User: The target is a bacterial VOC domain-containing protein, or possibly one domain of it: MKSNVAHIYLYVSDLKNSYGFYSKFLTFLDYRETVNKDWGFAFNNGGTSIWFEKARPGYVEKGYHRKRIGLNHLAFRVNSKEEVDKFYTEFLNANEIPTLYETPKPFPEYEEGYYAVYFEDPDRIKLEVAYYP
The starting antibody Fv is: VH: DVQLQESGPSLVKPSQTLSLTCSVTGDSVSLHRWSWIRKFPGNRLEYMGYVDTYGDTYYNPSLKSRISITRDTSKNQYYLDLNSVTTEDTATYYCANQLNGYWGQGTLVTVSA VL: DIVLTQSPATLSVTPGNSVSLSCRASQSVLNVVHWYQQKSHESPRLLIKYASTRVSGIPSRFRGRGRGTRFRLSINSVETEDFGMYFCQQRFRNRRTFGGGTKLEIK

Predicted starting complex, target first:
Amino acid sequence: MKSNVAHIYLYVSDLKNSYGFYSKFLTFLDYRETVNKDWGFAFNNGGTSIWFEKARPGYVEKGYHRKRIGLNHLAFRVNSKEEVDKFYTEFLNANEIPTLYETPKPFPEYEEGYYAVYFEDPDRIKLEVAYYP
Amino acid sequence: DVQLQESGPSLVKPSQTLSLTCSVTGDSVSLHRWSWIRKFPGNRLEYMGYVDTYGDTYYNPSLKSRISITRDTSKNQYYLDLNSVTTEDTATYYCANQLNGYWGQGTLVTVSA
Amino acid sequence: DIVLTQSPATLSVTPGNSVSLSCRASQSVLNVVHWYQQKSHESPRLLIKYASTRVSGIPSRFRGRGRGTRFRLSINSVETEDFGMYFCQQRFRNRRTFGGGTKLEIK
Repeated sequence: MKSNVAHIYLYVSDLKNSYGFYSKFLTFLDYRETVNKDWGFAFNNGGTSIWFEKARPGYVEKGYHRKRIGLNHLAFRVNSKEEVDKFYTEFLNANEIPTLYETPKPFPEYEEGYYAVYFEDPDRIKLEVAYYP
Repeated sequence: DVQLQESGPSLVKPSQTLSLTCSVTGDSVSLHRWSWIRKFPGNRLEYMGYVDTYGDTYYNPSLKSRISITRDTSKNQYYLDLNSVTTEDTATYYCANQLNGYWGQGTLVTVSA
Repeated sequence: DIVLTQSPATLSVTPGNSVSLSCRASQSVLNVVHWYQQKSHESPRLLIKYASTRVSGIPSRFRGRGRGTRFRLSINSVETEDFGMYFCQQRFRNRRTFGGGTKLEIK
């Protein structure tokens, strides 16, 4: 029996702010918007859906922190080093989104040919766009 | 229409702190990366640092021990503090949103006894 | 850190002639190099972003090329309004550096 992740559901602090970020980000990666409602939105690439909803009252103030138990980061795989570079220049740099860890760069400690860029969404949820053979 | 305006003293004595304010109109300080750049008398530009949308900063390593960039989103302003100045810090100081091509007019700060 | 070396330091040209300004990076910056013009008593003006993309309102006589470590700014048929300082800037990753500048002056 084989399976894949069907969907990921994220709470965000400000739905409009996150939509502005994720609609550009995910459209760059060839996701399509599938839901856009007062309470949330979703995008799909034909394999995995990513859902977003505003965090409930009382749960916004602590915010996200990637070092708490839970999600450390979310990674998106692309097909070449050149696609990572294109994503970096045309989306991240063009929208003044800071990167983490002096990326884009190679990560040979993960495996030969691994090349990635790390960044954050408006809630500081850590994101990665990577190529590896 | 976005406008940036530097303000602060035009003369600072050596060893004091140079403090400048950038007032932004037509855009929100919280939504972009905002920079300080200076031009020395010999026409050399130096990128000093920025504050980003998260309030995090980057500082030029040559200035890291002396520079502080902060912002006040309620006043729509951001600030430069440069400590322990010398005559070598005499320059025209600019605030800028460089990617969108918005720069202040610049303010000359002279460091002299 | 990433050092940008501009050459020549000064370039004298008769209006109507064409020029080319060089910017070399100490390490690859992909195409993340921007070109600025600064005239006396003015703020810097962004001309070219991402090595080759003219900013809206910049005349077509300005043309940028390059990728990696080597970048050039060309000005075809220099006009009298083009004299001044030209700077390259890299903005690769979170670091920002300017080159030392090229002064374009009348011959």
Where does it sit?

Expert: It covers a helical stretch of the target from Asp85 to Asn95, loop residues between Glu96 and Lys105, and a strand-and-loop patch from Glu120 to Arg124. Numbering is sequential along each chain, not an antibody scheme. All structures and outcomes here are model predictions, untested by experiment.

User: What does heavy Y54H do?

Expert: The modelled interface improves, making this the running best. The CDR-H2 tyrosine packs on target Pro98 and Pro122 and hydrogen-bonds to the backbone of Glu120 and Asp121, whereas the smaller histidine holds no steady contact. Heavy Arg33 gains a hydrogen bond to the target Glu96 backbone, but the contacts hardly explain the improvement.

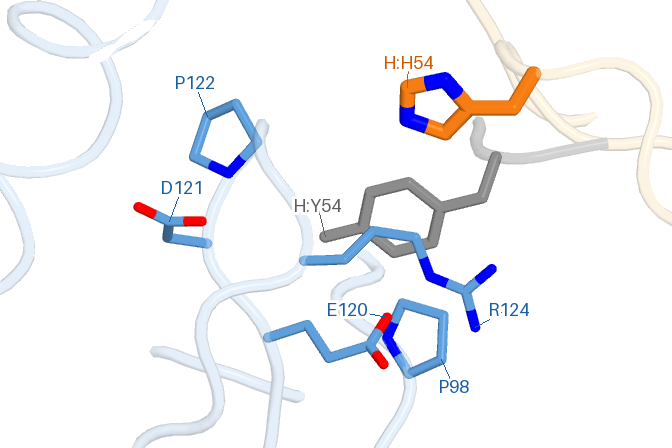
Heavy Y54H, with the old side chain gray, the new one orange, and target residues including Pro98, Asp121 and Pro122 blue. The close-ups each come from a single predicted structure, whose polar contacts are dashed; some don't hold up in repeat predictions, and the text doesn't count them.

User: What about heavy L99N with light R93F?

Expert: The pair is predicted to be very harmful. In the running best, heavy Leu99 packs on target Glu96, while light Arg93 in CDR-L3 hydrogen-bonds to Tyr88 and the backbone of Glu102 and Pro104. The variant has no reliable placement, and neither edit can be blamed individually.

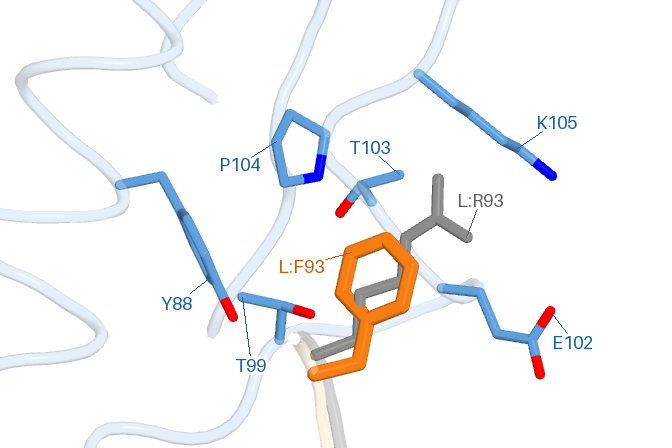
Light R93F beside target Tyr88, Glu102, Thr103 and Pro104.

User: And light V32P?

Expert: The calculation strongly disfavors it. The CDR-L1 valine only grazes target Tyr88, Thr89 and Asn93, yet with proline the antibody's position becomes uncertain. Proline restricts the backbone and removes its amide hydrogen, so it may distort the loop.

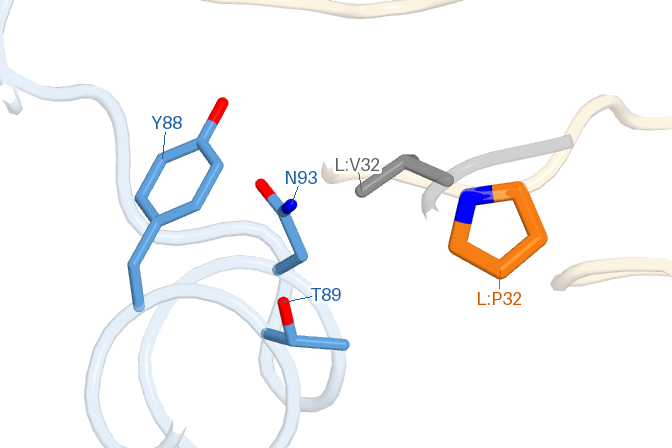
Light V32P beside target Tyr88, Thr89 and Asn93.

User: How does light R93H fare?

Expert: The modelled interface deteriorates. Histidine keeps the backbone bond to target Tyr88 and the contacts with Glu102, and bonds to the Thr103 backbone instead of Pro104. Packing on Thr103 disappears, as does that of light Tyr50 on target Asn93. Arginine's reach and multiple donors probably suit this loop better.

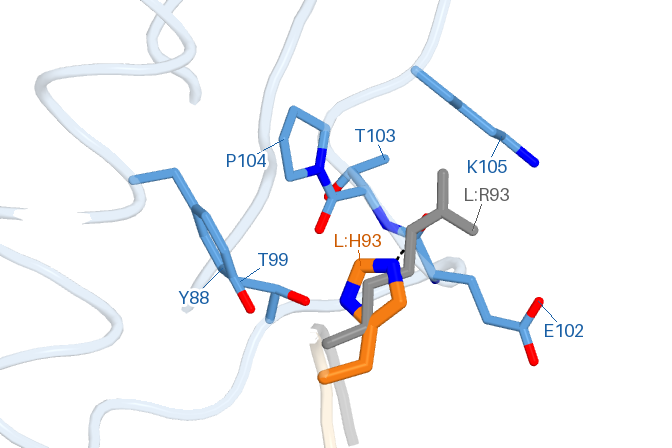
Light R93H beside target Tyr88, Glu102, Thr103 and Pro104.

User: What happens with light Y50F and light R93T together?

Expert: They are heavily disfavored by the calculation, which finds no convincing arrangement. Tyr50 in CDR-L2 hydrogen-bonds to target Asn93 and the Ala94 backbone, and phenylalanine lacks its hydroxyl. Threonine is much shorter than arginine. Either loss could matter.

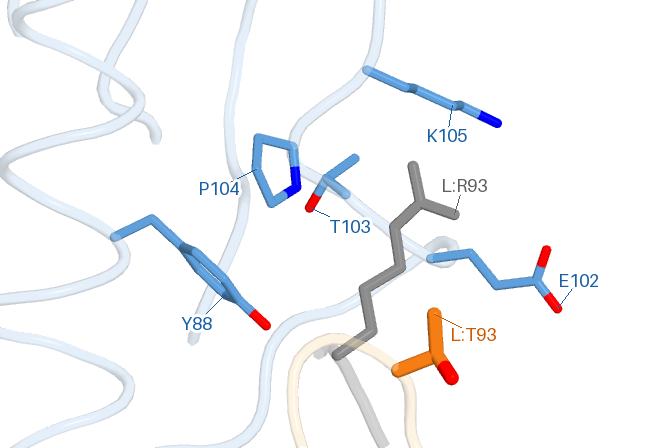
Light R93T beside target Tyr88, Glu102, Thr103 and Pro104.

User: What does heavy R33H change?

Expert: It is predicted to be harmless, without displacing the running best. Like arginine, histidine at this CDR-H1 position packs on target Glu96 and bonds to its backbone, while heavy Asp52 gains packing on target Pro98. A full positive charge seems unnecessary here.

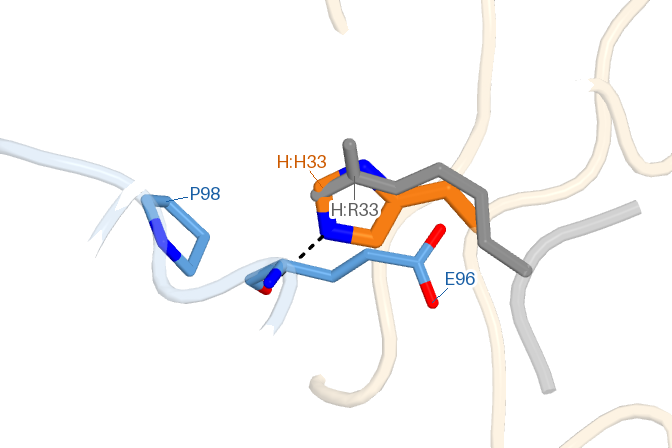
Heavy R33H beside target Glu96 and Pro98.

User: And heavy Q98L with heavy L99K?

Expert: This CDR-H3 pair is favored by the calculation and becomes the running best. Heavy position 98 has no steady contact before or after. Lysine packs on target Glu96 as leucine does, and light Arg95 loses its salt bridge to target Glu102. Lysine's charge may suit the acidic neighbor, but no new salt bridge appears, and the credit cannot be divided.

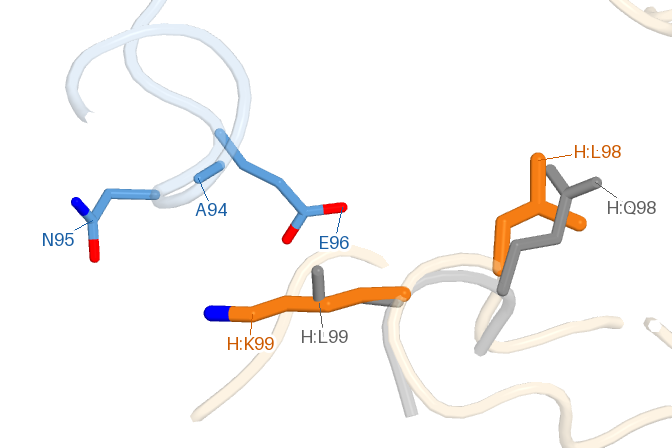
Heavy L99K and Q98L with target Ala94, Asn95 and Glu96.

User: How about heavy R33L?

Expert: The modelled interface improves, so the edit is carried forward. Leucine gives up arginine's bond to the target Glu96 backbone but keeps the packing. Heavy Asp52 gains packing on target Pro98, and heavy His54 now packs on target Pro122 and bonds to the Asp121 backbone. A compact nonpolar side chain may let CDR-H2 settle closer.

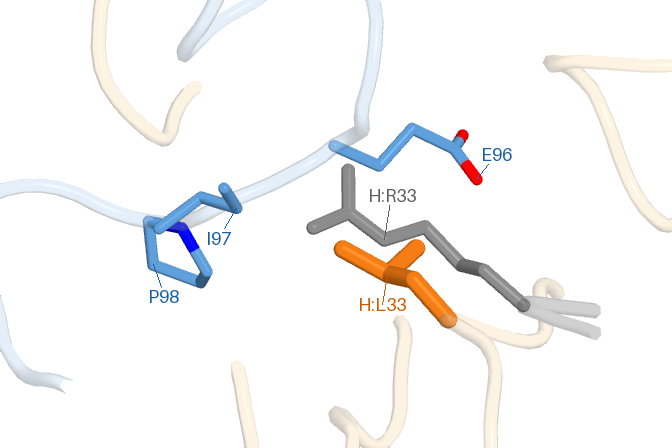
Heavy R33L beside target Glu96, Ile97 and Pro98.

User: What follows from heavy D56G with light V32S?

Expert: The modelled interface deteriorates sharply. Heavy Asp56, though near the like-charged target Glu120, forms a salt bridge with Arg124, and glycine has no steady contact. Light Ser32 adds a hydrogen bond to target Asn93, but light Tyr50 shifts its bond to that residue's backbone, and heavy His54 loses its bond to target Asp121. The missing salt bridge is a plausible cause, though serine may contribute.

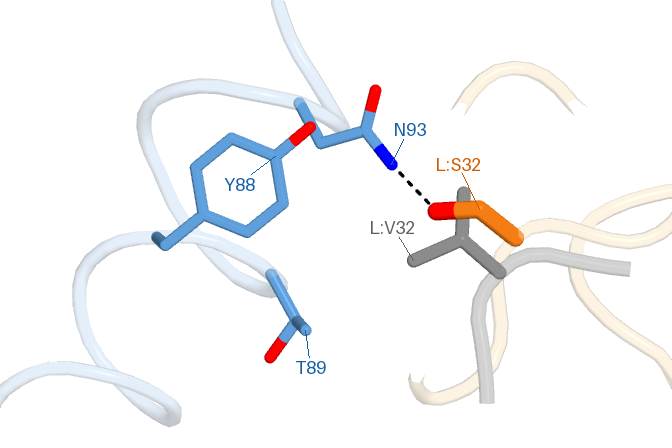
Light V32S beside target Tyr88, Thr89 and Asn93.

User: What about heavy H32R with light N31S?

Expert: The calculation is indifferent, and the running best stays. Heavy position 32 has no steady contact either way, and serine drops light Asn31's faint touch on target Thr89. Heavy Asn97 gains a bond to target Glu96 and light Tyr50 packs on target Thr89, with no net benefit.

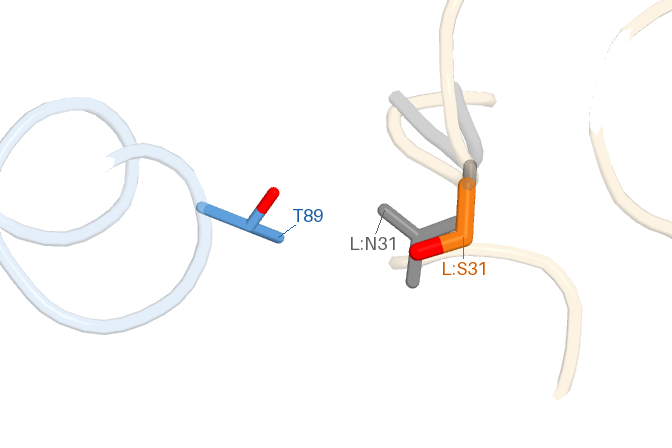
Light N31S beside target Thr89.

User: And light N94L?

Expert: This is predicted to be very harmful. Leucine preserves asparagine's packing on target Pro98 but loses its hydrogen bond to the Thr99 backbone. Heavy Asp52 and His54 also lose contacts, and gains elsewhere do not compensate. The asparagine amide probably helps hold the interface in register.

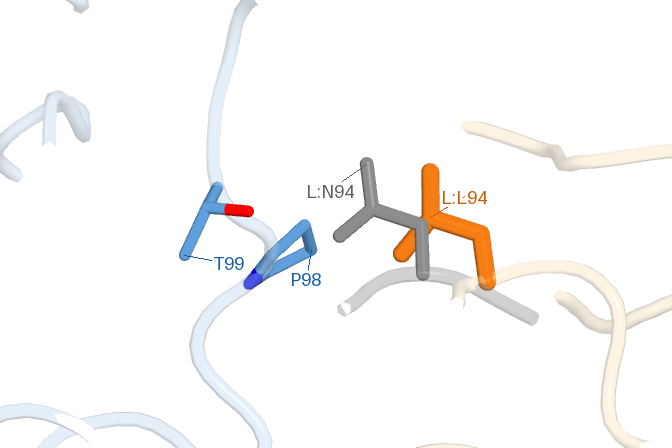
Light N94L beside target Pro98 and Thr99.

User: How do heavy H32R and light V55E do together?

Expert: The modelled interface is about as good as before, so neither is kept. Neither position steadily contacts the target, before or after, although heavy Asn97 again bonds to target Glu96.

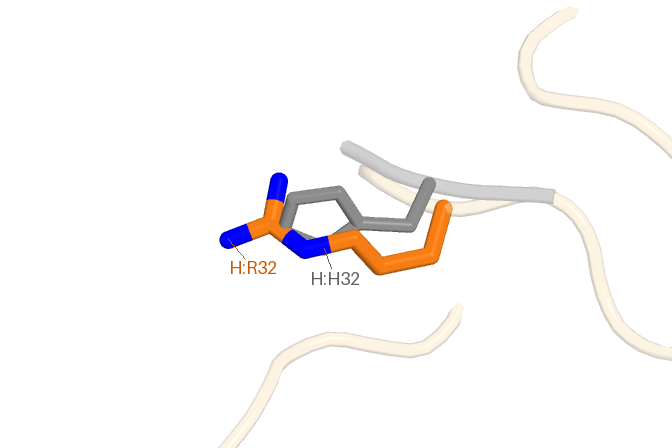
Heavy H32R, with no target residue near enough to draw.

User: What does heavy G101D do?

Expert: It is predicted to be harmless but is not adopted. Neither glycine nor aspartate at this CDR-H3 position holds a contact with the target.

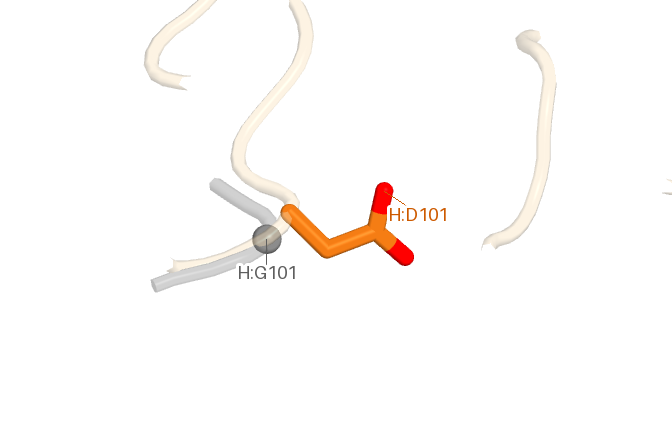
Heavy G101D, with no target residue close enough to show.

User: And light V55E alone?

Expert: The calculation neither favors nor disfavors it, leaving the running best in place. This CDR-L2 position stays off the interface, which probably explains why it tolerates a charge.

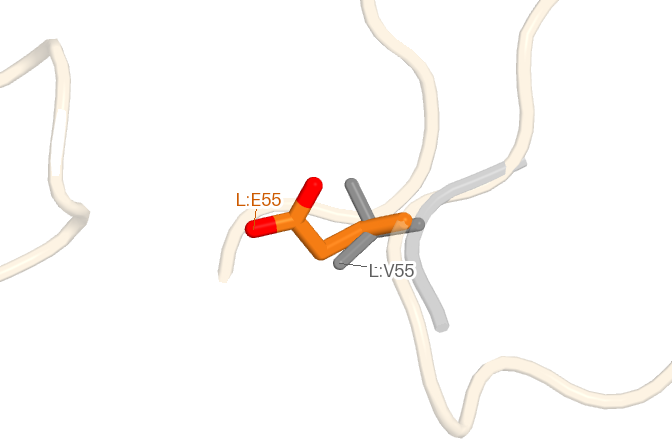
Light V55E, with no target residue within drawing range.

User: What about light R95S?

Expert: The modelled interface holds level, and the edit is not kept. Serine loses arginine's salt bridge to target Glu102, and heavy Lys99 ends up near the like-charged target Lys24. That bridge appears dispensable.

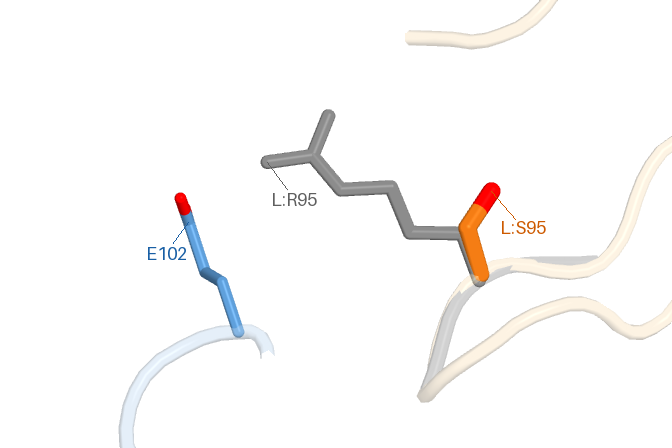
Light R95S beside target Glu102.

User: And heavy H32R alone?

Expert: It is predicted to be harmless, and the running best stands. Arginine, like histidine, makes no steady contact. The bond from heavy Asn97 to target Glu96 appears, as in both pairings, without an advantage.

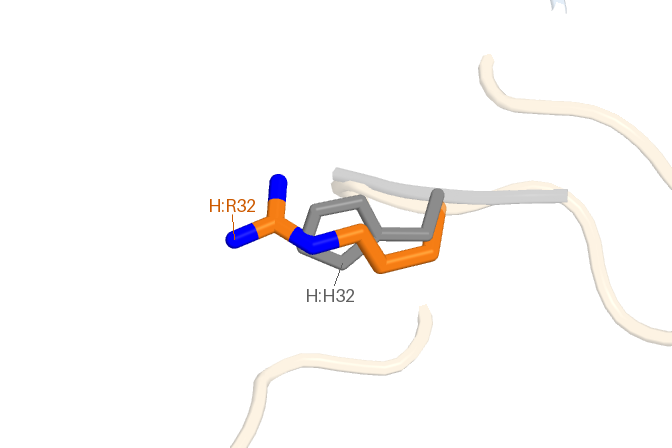
Heavy H32R, with no nearby target residue to display.

User: Which design is best overall, and what does this target want?

Expert: The best carries heavy R33L, Y54H, Q98L and L99K with an unchanged light chain. Its modelled interface is confident and far better than the starting one: VH: DVQLQESGPSLVKPSQTLSLTCSVTGDSVSLHLWSWIRKFPGNRLEYMGYVDTHGDTYYNPSLKSRISITRDTSKNQYYLDLNSVTTEDTATYYCANLKNGYWGQGTLVTVSA VL: DIVLTQSPATLSVTPGNSVSLSCRASQSVLNVVHWYQQKSHESPRLLIKYASTRVSGIPSRFRGRGRGTRFRLSINSVETEDFGMYFCQQRFRNRRTFGGGTKLEIK

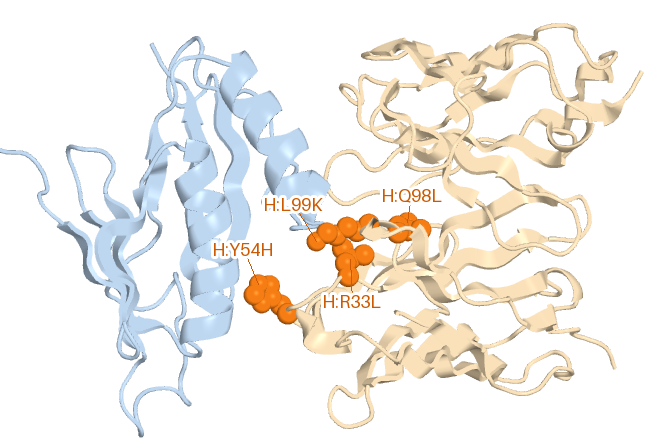
The final complex, with the target pale blue, the binder pale orange and the side chains that differ from the start as orange spheres.

On the light chain, the predictions favor polar side chains that reach the target backbone: Arg93 for target Glu102 and Pro104, and Asn94 for target Thr99. Light Leu30 and Phe92 pack around target Tyr88, and light Tyr50 bonds to target Asn93 and Ala94, though none of these three is varied alone.

On the heavy chain, they favor nonpolar Leu33 against target Glu96, compact His54 by target Asp121 and Pro122, and Lys99 over target Asn95 and Glu96, supported only together with heavy Leu98. Keeping acidic heavy Asp56 opposite target Arg124 looks prudent.

They argue against proline at light 32, leucine at light 94 and shortening light Arg93, with histidine the only isolated test there. The charges tried at heavy 32, heavy 101 and light 55 bring no predicted gain, and the light Arg95 salt bridge seems optional.